Researcher: This site on a HIT domain-containing protein poses a mixed chemical problem. Its helices and loops set hydrophobic side chains among charges of both signs, so a binder has to cover greasy surface while accommodating the polar groups beside it.

The target sequence is: MFELHSALERDCQRVGQLPLCDVLLMDERHYPWLILVPRVAGAKELIDLSASDERQFWQESRWASEVLQAIHQPDKLNVAALGNMVPQLHIHHIARFTTDAAWPKPVWGAVPAKAYDAGVLVQEASVVADHFAQRCSDFVSALL

The starting design, a 71-residue minibinder, is: NNEERREIKRRLLRQFFPVYRQIDAIEYKLKKLEEDGDDDDDDEKKIELTIKLAILRAIKAAIKEMYEAAQ

Backbone model:
Amino acid sequence: MFELHSALERDCQRVGQLPLCDVLLMDERHYPWLILVPRVAGAKELIDLSASDERQFWQESRWASEVLQAIHQPDKLNVAALGNMVPQLHIHHIARFTTDAAWPKPVWGAVPAKAYDAGVLVQEASVVADHFAQRCSDFVSALL
Amino acid sequence: NNEERREIKRRLLRQFFPVYRQIDAIEYKLKKLEEDGDDDDDDEKKIELTIKLAILRAIKAAIKEMYEAAQ
């Protein structure tokens, strides 16, 4: 029933599963970039979630923000639900630095995309997974 | 032991990712300064960034060596 959109599968490393959301790490090394995908079939907007799922989403969004802060100590977080190209509901959580390649602009369209070096994406995903596991006992890691 | 080895690797990765990203950010800034042409203020900034880049590249290599040794 629920199936992760092929573009998200292609462009991201799976980190694991929270009670509501799949946790993805974007293969874009300019910024630490998590994506939460509520496992609700057909959802395109946050308002498509039931009241209880929406409350759960905001808890999980809080954890994603805390994880980025703990690992990276960013100057700011950007949280956005931009879905014109991929209509499946997904919520970006991006650690931003005054020194990053796009600052102060949004990351979309700012600089050419740059993939992680081989094996490094999975290594960062493992660090992210450890921090989620510390915050949520129900977190299921996608990593070995 | 395995727990100690995992903790060492975890701490090395926490040091690695800030360095990894700082290198990218500096490389991008240097590329933009070279594209925008010469300015006296730009020349001073280019020297500063070039030195920082060399230092960060050395740190990145050292962290990588230590991580591989902890395998």

How do the two meet?

Modeller: All the structures and outcomes here are a model's predictions, plausible but unconfirmed by measurement. The binder uses its first helix. Its L13 and F17 lie against the target helix running from V120 to V127, while Y20 and R21 hydrogen-bond to target loops. Binder R10 pairs with target D130, binder D24 pairs with target R29 and K114, and binder Y28 rests on target V111.

Researcher: Each round builds on the best design so far, the parent sequence. What does F17L do?

Modeller: Computed binding goes up sharply. The phenylalanine touches target V120, Q123 and E124, whereas leucine keeps only E124. Further along, binder R21 gains target H30, and binder A25 gains target D100 and A101. The smaller side chain may let the helix settle against the loops. F17L enters the parent sequence.

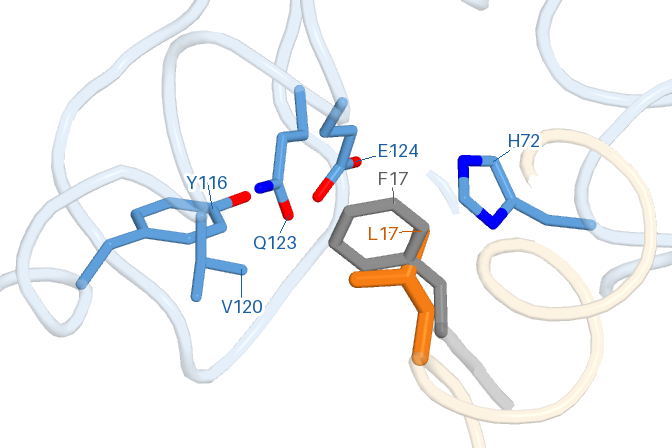
F17L near target V120, Q123 and E124, with the old side chain in gray, the new one in orange and target residues in blue. Here and below, any dashes link polar atoms that lie close in one sampled model; the text follows the consensus of the predictions, so the two can differ.

Researcher: What about K29M, also in the binder's first helix?

Modeller: It scores far below the parent sequence and is dropped. The lysine only grazes target T99, and methionine finds no lasting partner. Some nearby packing disappears, including binder A25 against target D100, but the lysine's own slight contact hardly explains so large an effect.

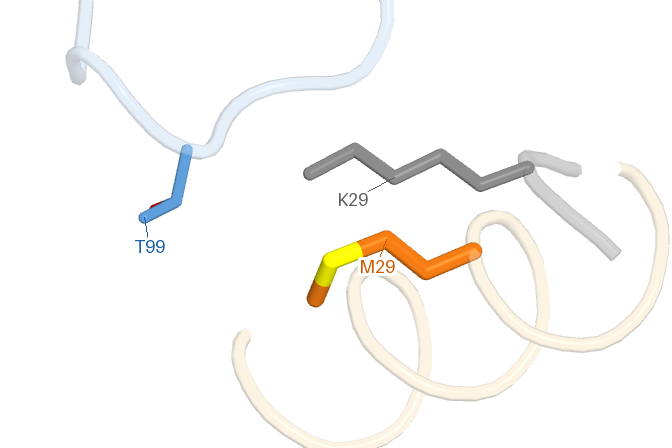
The binder edit K29M beside target T99.

Researcher: And A25K?

Modeller: The modelled interaction gets much weaker, so alanine stays. Its methyl group fits against target D100 and A101, while lysine loses both and merely brushes target F97 and T99. The helix probably runs too close to this loop to accommodate a long, charged side chain.

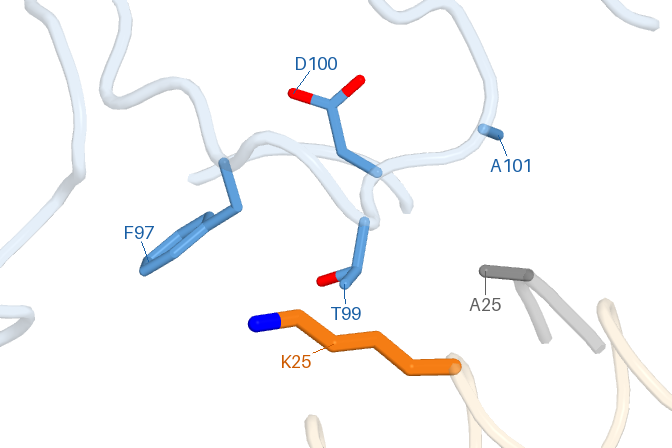
A25K with target F97, T99, D100 and A101.

Researcher: How does L17G fare?

Modeller: It is a far poorer predicted binder. Leucine leans on target E124, but with glycine the binder has no reliable placement. Glycine removes the side chain and tends to loosen helices. Since phenylalanine also trails leucine, this position seems to suit an intermediate size, and L17 is retained.

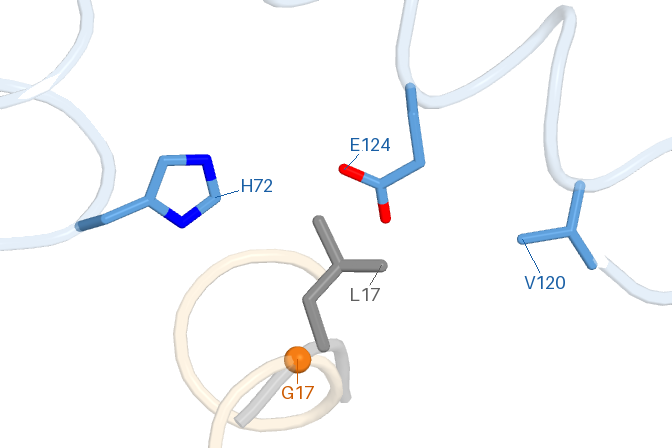
L17G with target H72, V120 and E124.

Researcher: What happens with Y28G?

Modeller: Computed binding goes down steeply, and the edit is discarded. Tyrosine covers target V111 and P112 and hydrogen-bonds to the backbone of target A110. Glycine holds none of these, and even distant binder R14 loses its hydrogen bond to the backbone of target A70. The ring plausibly anchors this end of the helix.

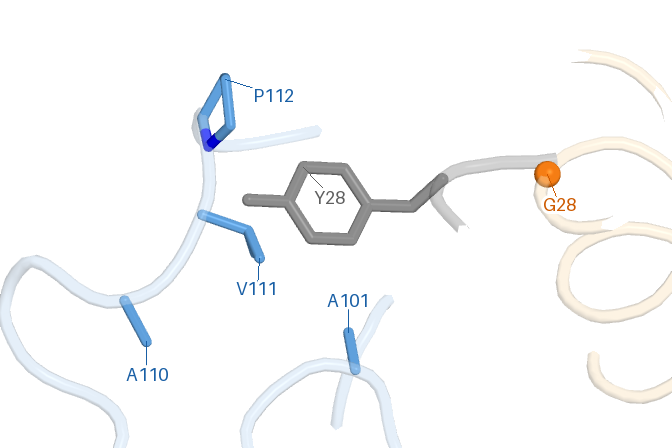
Y28G with target A110, V111 and P112.

Researcher: What comes of F16M+Y20R+D24H+A25K?

Modeller: The combination scores far below the parent sequence, which stands. In the parent, binder F16 touches target V120, and binder Y20, D24 and A25 all engage the loops. The variant has no dependable pose to compare. It adds positive charge and removes an acid near target R29 and K114, which may be unfavorable, though A25K is already costly alone.

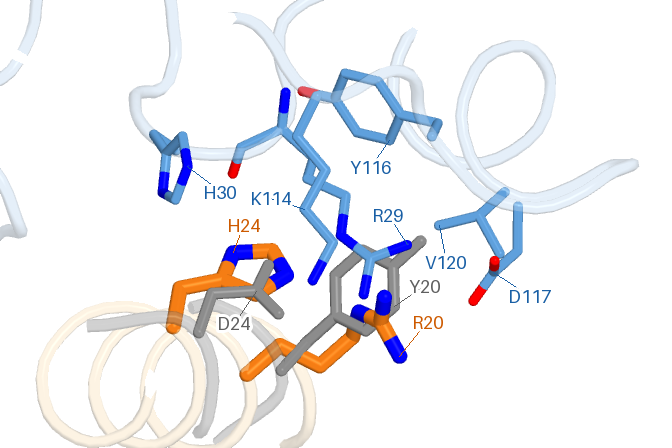
Y20R and D24H, laid onto the earlier design's pose, near target R29, K114 and D117.

Researcher: And L13F+F16Y+P18K+Y20I?

Modeller: Computed binding is about unchanged, so none is carried forward. Binder F13 adds target V120 to the existing contact with Q123, while binder Y16 loses V120 and K18 only skims target H72 and F97. Binder I20 still touches target R29 but lacks tyrosine's hydrogen bonds to R29 and D117. The salt bridge to target E124 passes from binder R21 to R14. Gains and losses may be cancelling.

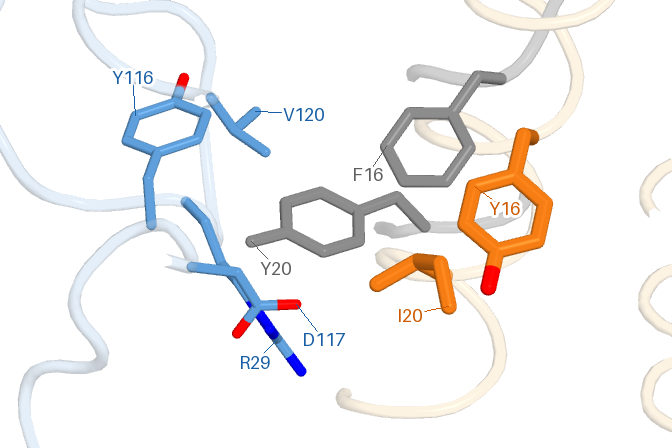
Y20I and F16Y with target R29, D117 and V120.

Researcher: What does Y20R+K29S give?

Modeller: A much poorer predicted binder, which is set aside. The parent's Y20 lies against target R29, D117 and V120, whereas the variant cannot be placed with confidence. Arginine might pair with target D117, but it would also approach the positive R29. That repulsion is only a possibility, since replacing binder K29 with methionine is damaging by itself.

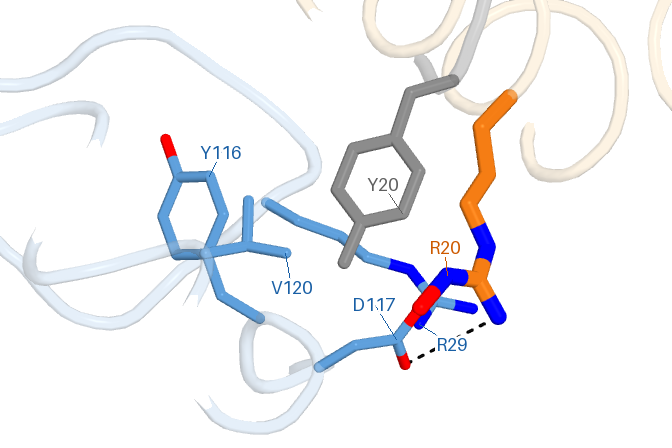
Y20R with target R29, Y116, D117 and V120.

Researcher: How about D24A alone?

Modeller: It scores about level with the parent sequence, which keeps D24. Aspartate forms salt bridges with target R29 and K114, and alanine simply nestles against the same residues. Those bridges apparently bring little net benefit, perhaps because charged groups must give up favorable contact with water to form them.

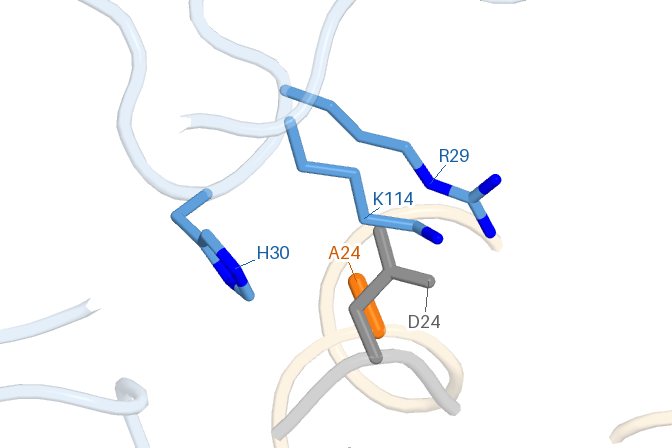
D24A with target R29, H30 and K114.

Researcher: What follows from L13I+F16Y+D24E+Y28H?

Modeller: The modelled interaction gets far weaker, and the parent sequence holds. The original residues reach from target Q123 and V120 to the loop carrying V111 and K114, but the variant has no trustworthy pose. Each edit looks fairly conservative, yet each alters branching, reach or polarity. Their effects cannot be separated here.

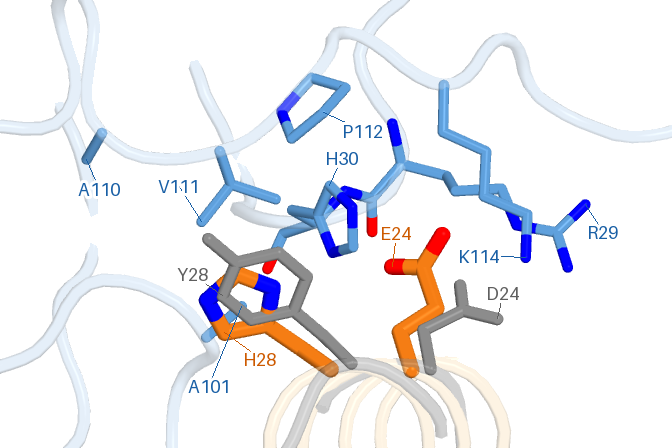
Y28H and D24E, laid onto the earlier design's pose, near target R29, V111, P112 and K114.

Researcher: And Y20L+R21D?

Modeller: Computed binding goes down a long way, so neither is kept. Binder R21 normally lies along target H30, Y31 and P32, hydrogen-bonds to target Y116 and the R29 backbone, and pairs with target E124. No convincing pose emerges for the variant. Aspartate would put a short acid near E124, and leucine lacks tyrosine's hydroxyl, so both edits could contribute.

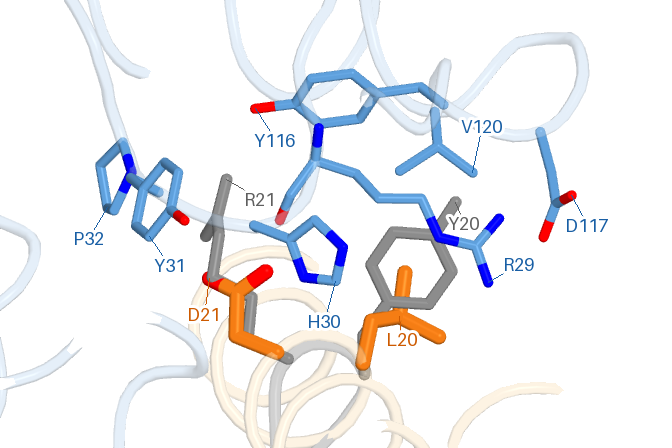
R21D and Y20L, laid onto the earlier design's pose, near target R29, P32, Y116 and D117.

Researcher: What do L13F+Y20I do as a pair?

Modeller: They make a poorer predicted binder and are not adopted. Binder F13 again gains target V120, while I20 keeps only target R29, giving up D117, V120 and the hydrogen bonds. Binder R21 also loses its salt bridge to target E124. The earlier round containing this pair comes out level, which suggests that F16Y and P18K together offer some compensation.

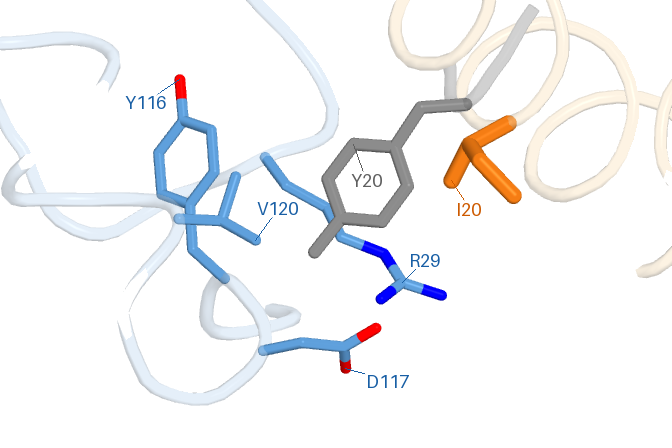
Y20I with target R29, Y116, D117 and V120.

Researcher: What is the result of L17F+K31A?

Modeller: It scores far below the parent sequence and is dropped. Binder position 31 has no stable target contact before or after. Phenylalanine regains target V120 and Q123, but binder R21 loses target H30 and binder A25 loses target A101. This largely reverses the first round, supporting the idea that bulk at position 17 compromises the fit against the loops.

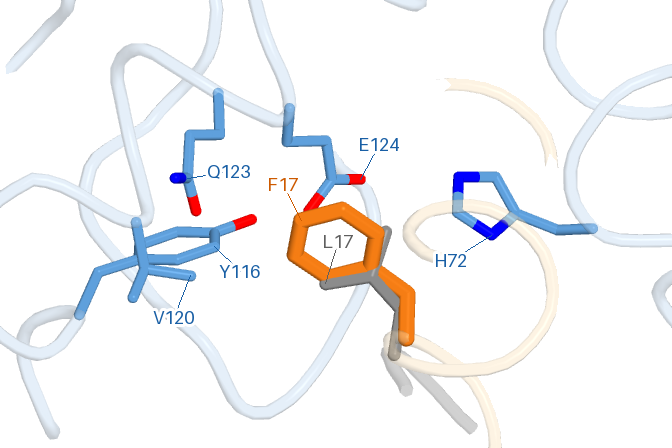
L17F with target V120, Q123 and E124.

Researcher: How does R21I+E27D turn out?

Modeller: The modelled interaction gets much weaker, leaving the parent sequence as it is. Isoleucine touches target P32 and Y116 but cannot supply arginine's hydrogen bonds or its salt bridge to target E124. Binder A25 also comes away from target D100 and A101. Shortening binder E27 removes only a faint contact with target K114, so R21I is the likelier cause, though it is not isolated.

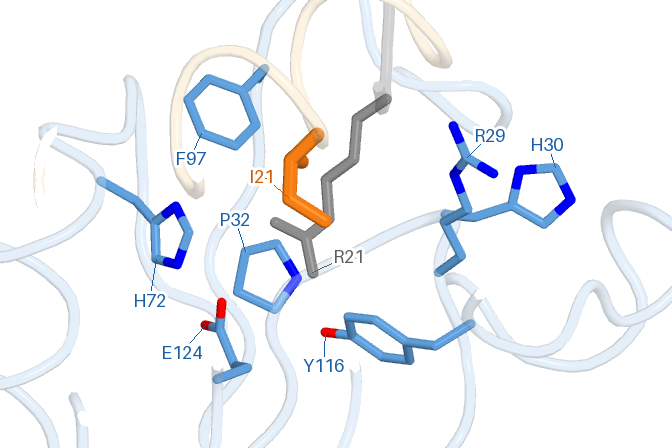
R21I with target R29, P32, Y116 and E124.

Researcher: And R10E+Y28W?

Modeller: This is a better predicted binder, and both edits join the parent sequence. At binder position 10, the salt bridge to target D130 gives way to contact with target V127 and a hydrogen bond to H131, although glutamate sits near the like-charged D130. Tryptophan loses the bond to the target A110 backbone but still covers V111 and P112. Binder R14 also gains target I71. The broader ring or glutamate's new contacts could be responsible.

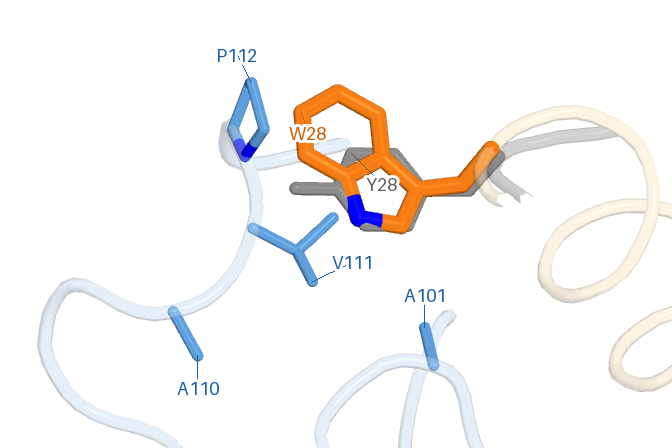
Y28W with target A110, V111 and P112.

Researcher: What does F16W+Y20I do?

Modeller: Computed binding goes down, so the pair is left out. Binder F16 has only a light contact with target V120, and tryptophan likewise just skims target D117 and V120. Binder I20 again retains target R29 without tyrosine's hydrogen bonds. No round containing Y20I improves on its parent, which suggests that tyrosine better suits this partly polar patch.

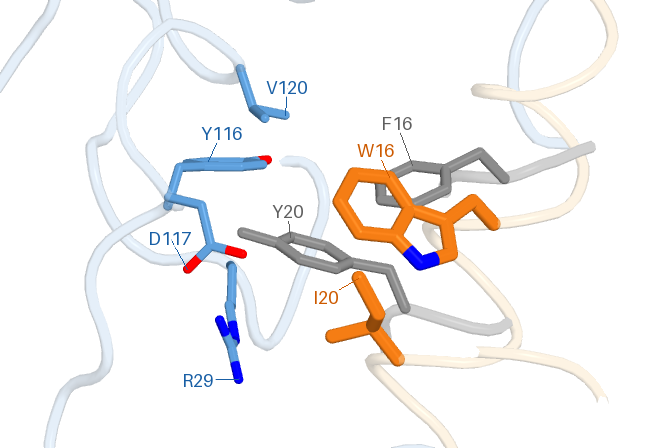
Y20I and F16W with target R29, D117 and V120.

Researcher: What about I47A, in the binder's second helix?

Modeller: The modelled interaction stays much the same, and I47 remains. Neither side chain has a steady contact with the target, which is consistent with a position outside the interface.

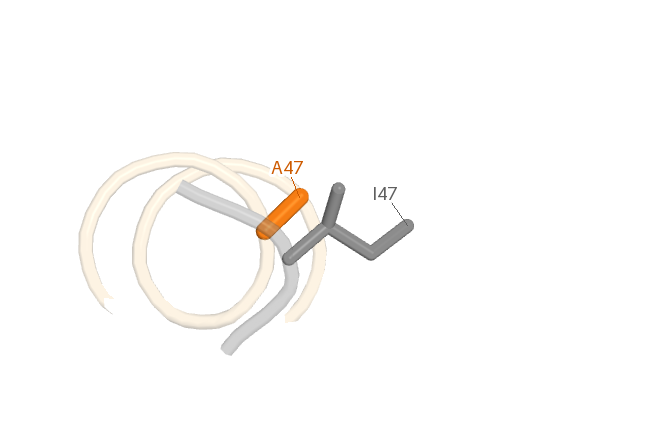
I47A, with no target residue close enough to be drawn.

Researcher: How does L13F+F16W+P18H+D42N fare?

Modeller: It scores above the parent sequence and replaces it. Binder F13 keeps leucine's contacts with target Q123 and V127 and adds E124. Binder W16 rests on target V120, which phenylalanine only grazes, and binder H18 reaches target F97, where proline has no steady partner. In the second helix, N42 stays off the interface like the aspartate it replaces, while Y67 now hydrogen-bonds to target Q123. Larger rings may cover the target helix better, and removing proline may steady the binder's helix, but no single edit can take the credit.

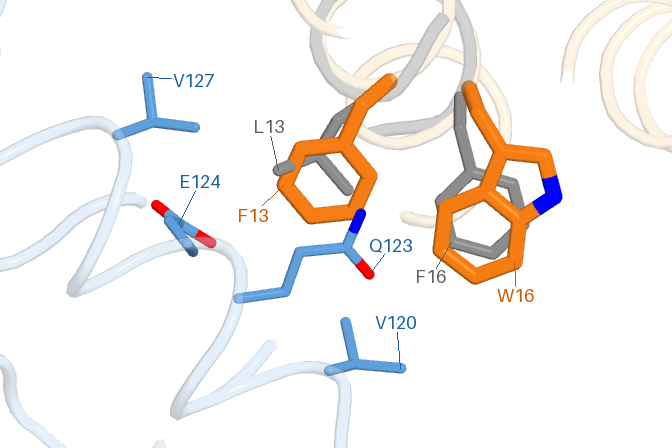
L13F and F16W with target V120, Q123, E124 and V127.

Researcher: And E10V+R21H+D24Y+W28K?

Modeller: That is a far poorer predicted binder, and it is not kept. Its placement is too uncertain to assign contacts. The edits replace the side chains that hydrogen-bond to target H131, pair with target E124, R29 and K114, and cover target V111 and P112. Disturbing both ends and the middle of the interface probably leaves too little to hold it.

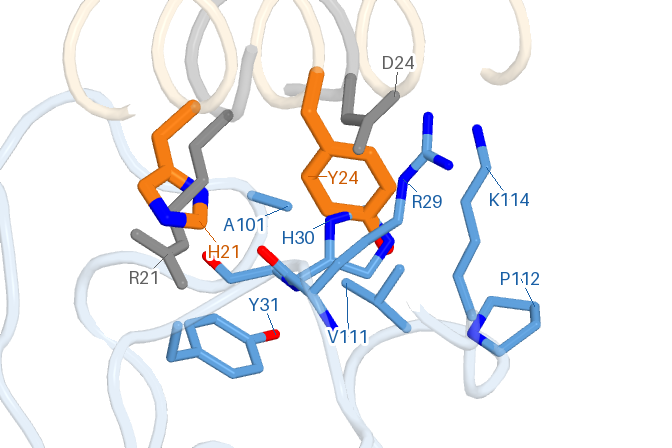
R21H and D24Y, laid onto the earlier design's pose, near target R29, H30, Y31 and K114.

Researcher: Which design comes out best overall?

Modeller: The one carrying R10E+L13F+F16W+F17L+P18H+Y28W+D42N. It is a far better predicted binder than the start, with a confidently modelled interface.

Its sequence is: NNEERREIKERLFRQWLHVYRQIDAIEWKLKKLEEDGDDDDNDEKKIELTIKLAILRAIKAAIKEMYEAAQ

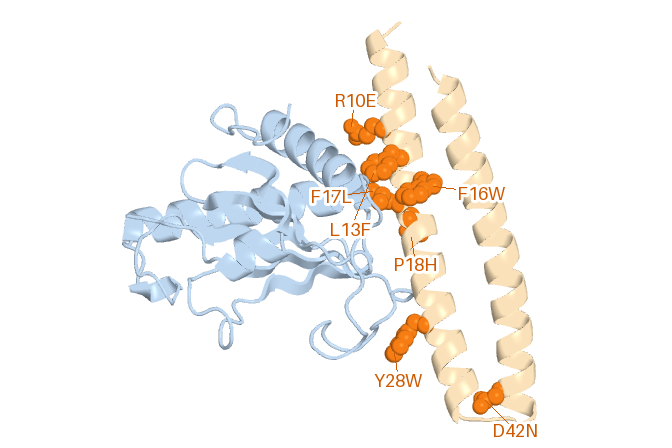
The whole final complex, with the target in pale blue, the binder in pale orange and the side chains that differ from the start as orange spheres.

Researcher: So what does this target want from a binder?

Modeller: The predictions favor a helix that spans the target's helical patch and its loops. At the center, they favor binder R21, reaching target E124, Y116 and the R29 backbone, beside binder Y20, whose ring and hydroxyl suit target R29, D117 and V120. Single edits support a medium hydrophobic residue such as leucine at binder position 17, a small one at 25 against target D100 and A101, and an aromatic ring at 28 over target V111 and P112. Rings at binder positions 13, 16 and 18 and glutamate at 10 are favored only as parts of combinations. The salt bridges of binder D24 appear dispensable, while binder K29 is worth keeping for reasons its contacts leave unclear.

The predictions argue against glycine at binder positions 17 or 28, phenylalanine at 17, lysine at 25, and combinations that replace R21 or put arginine at 20. They favor side chains sized so that the whole helix can lie against the target, even when one residue touches less as a result.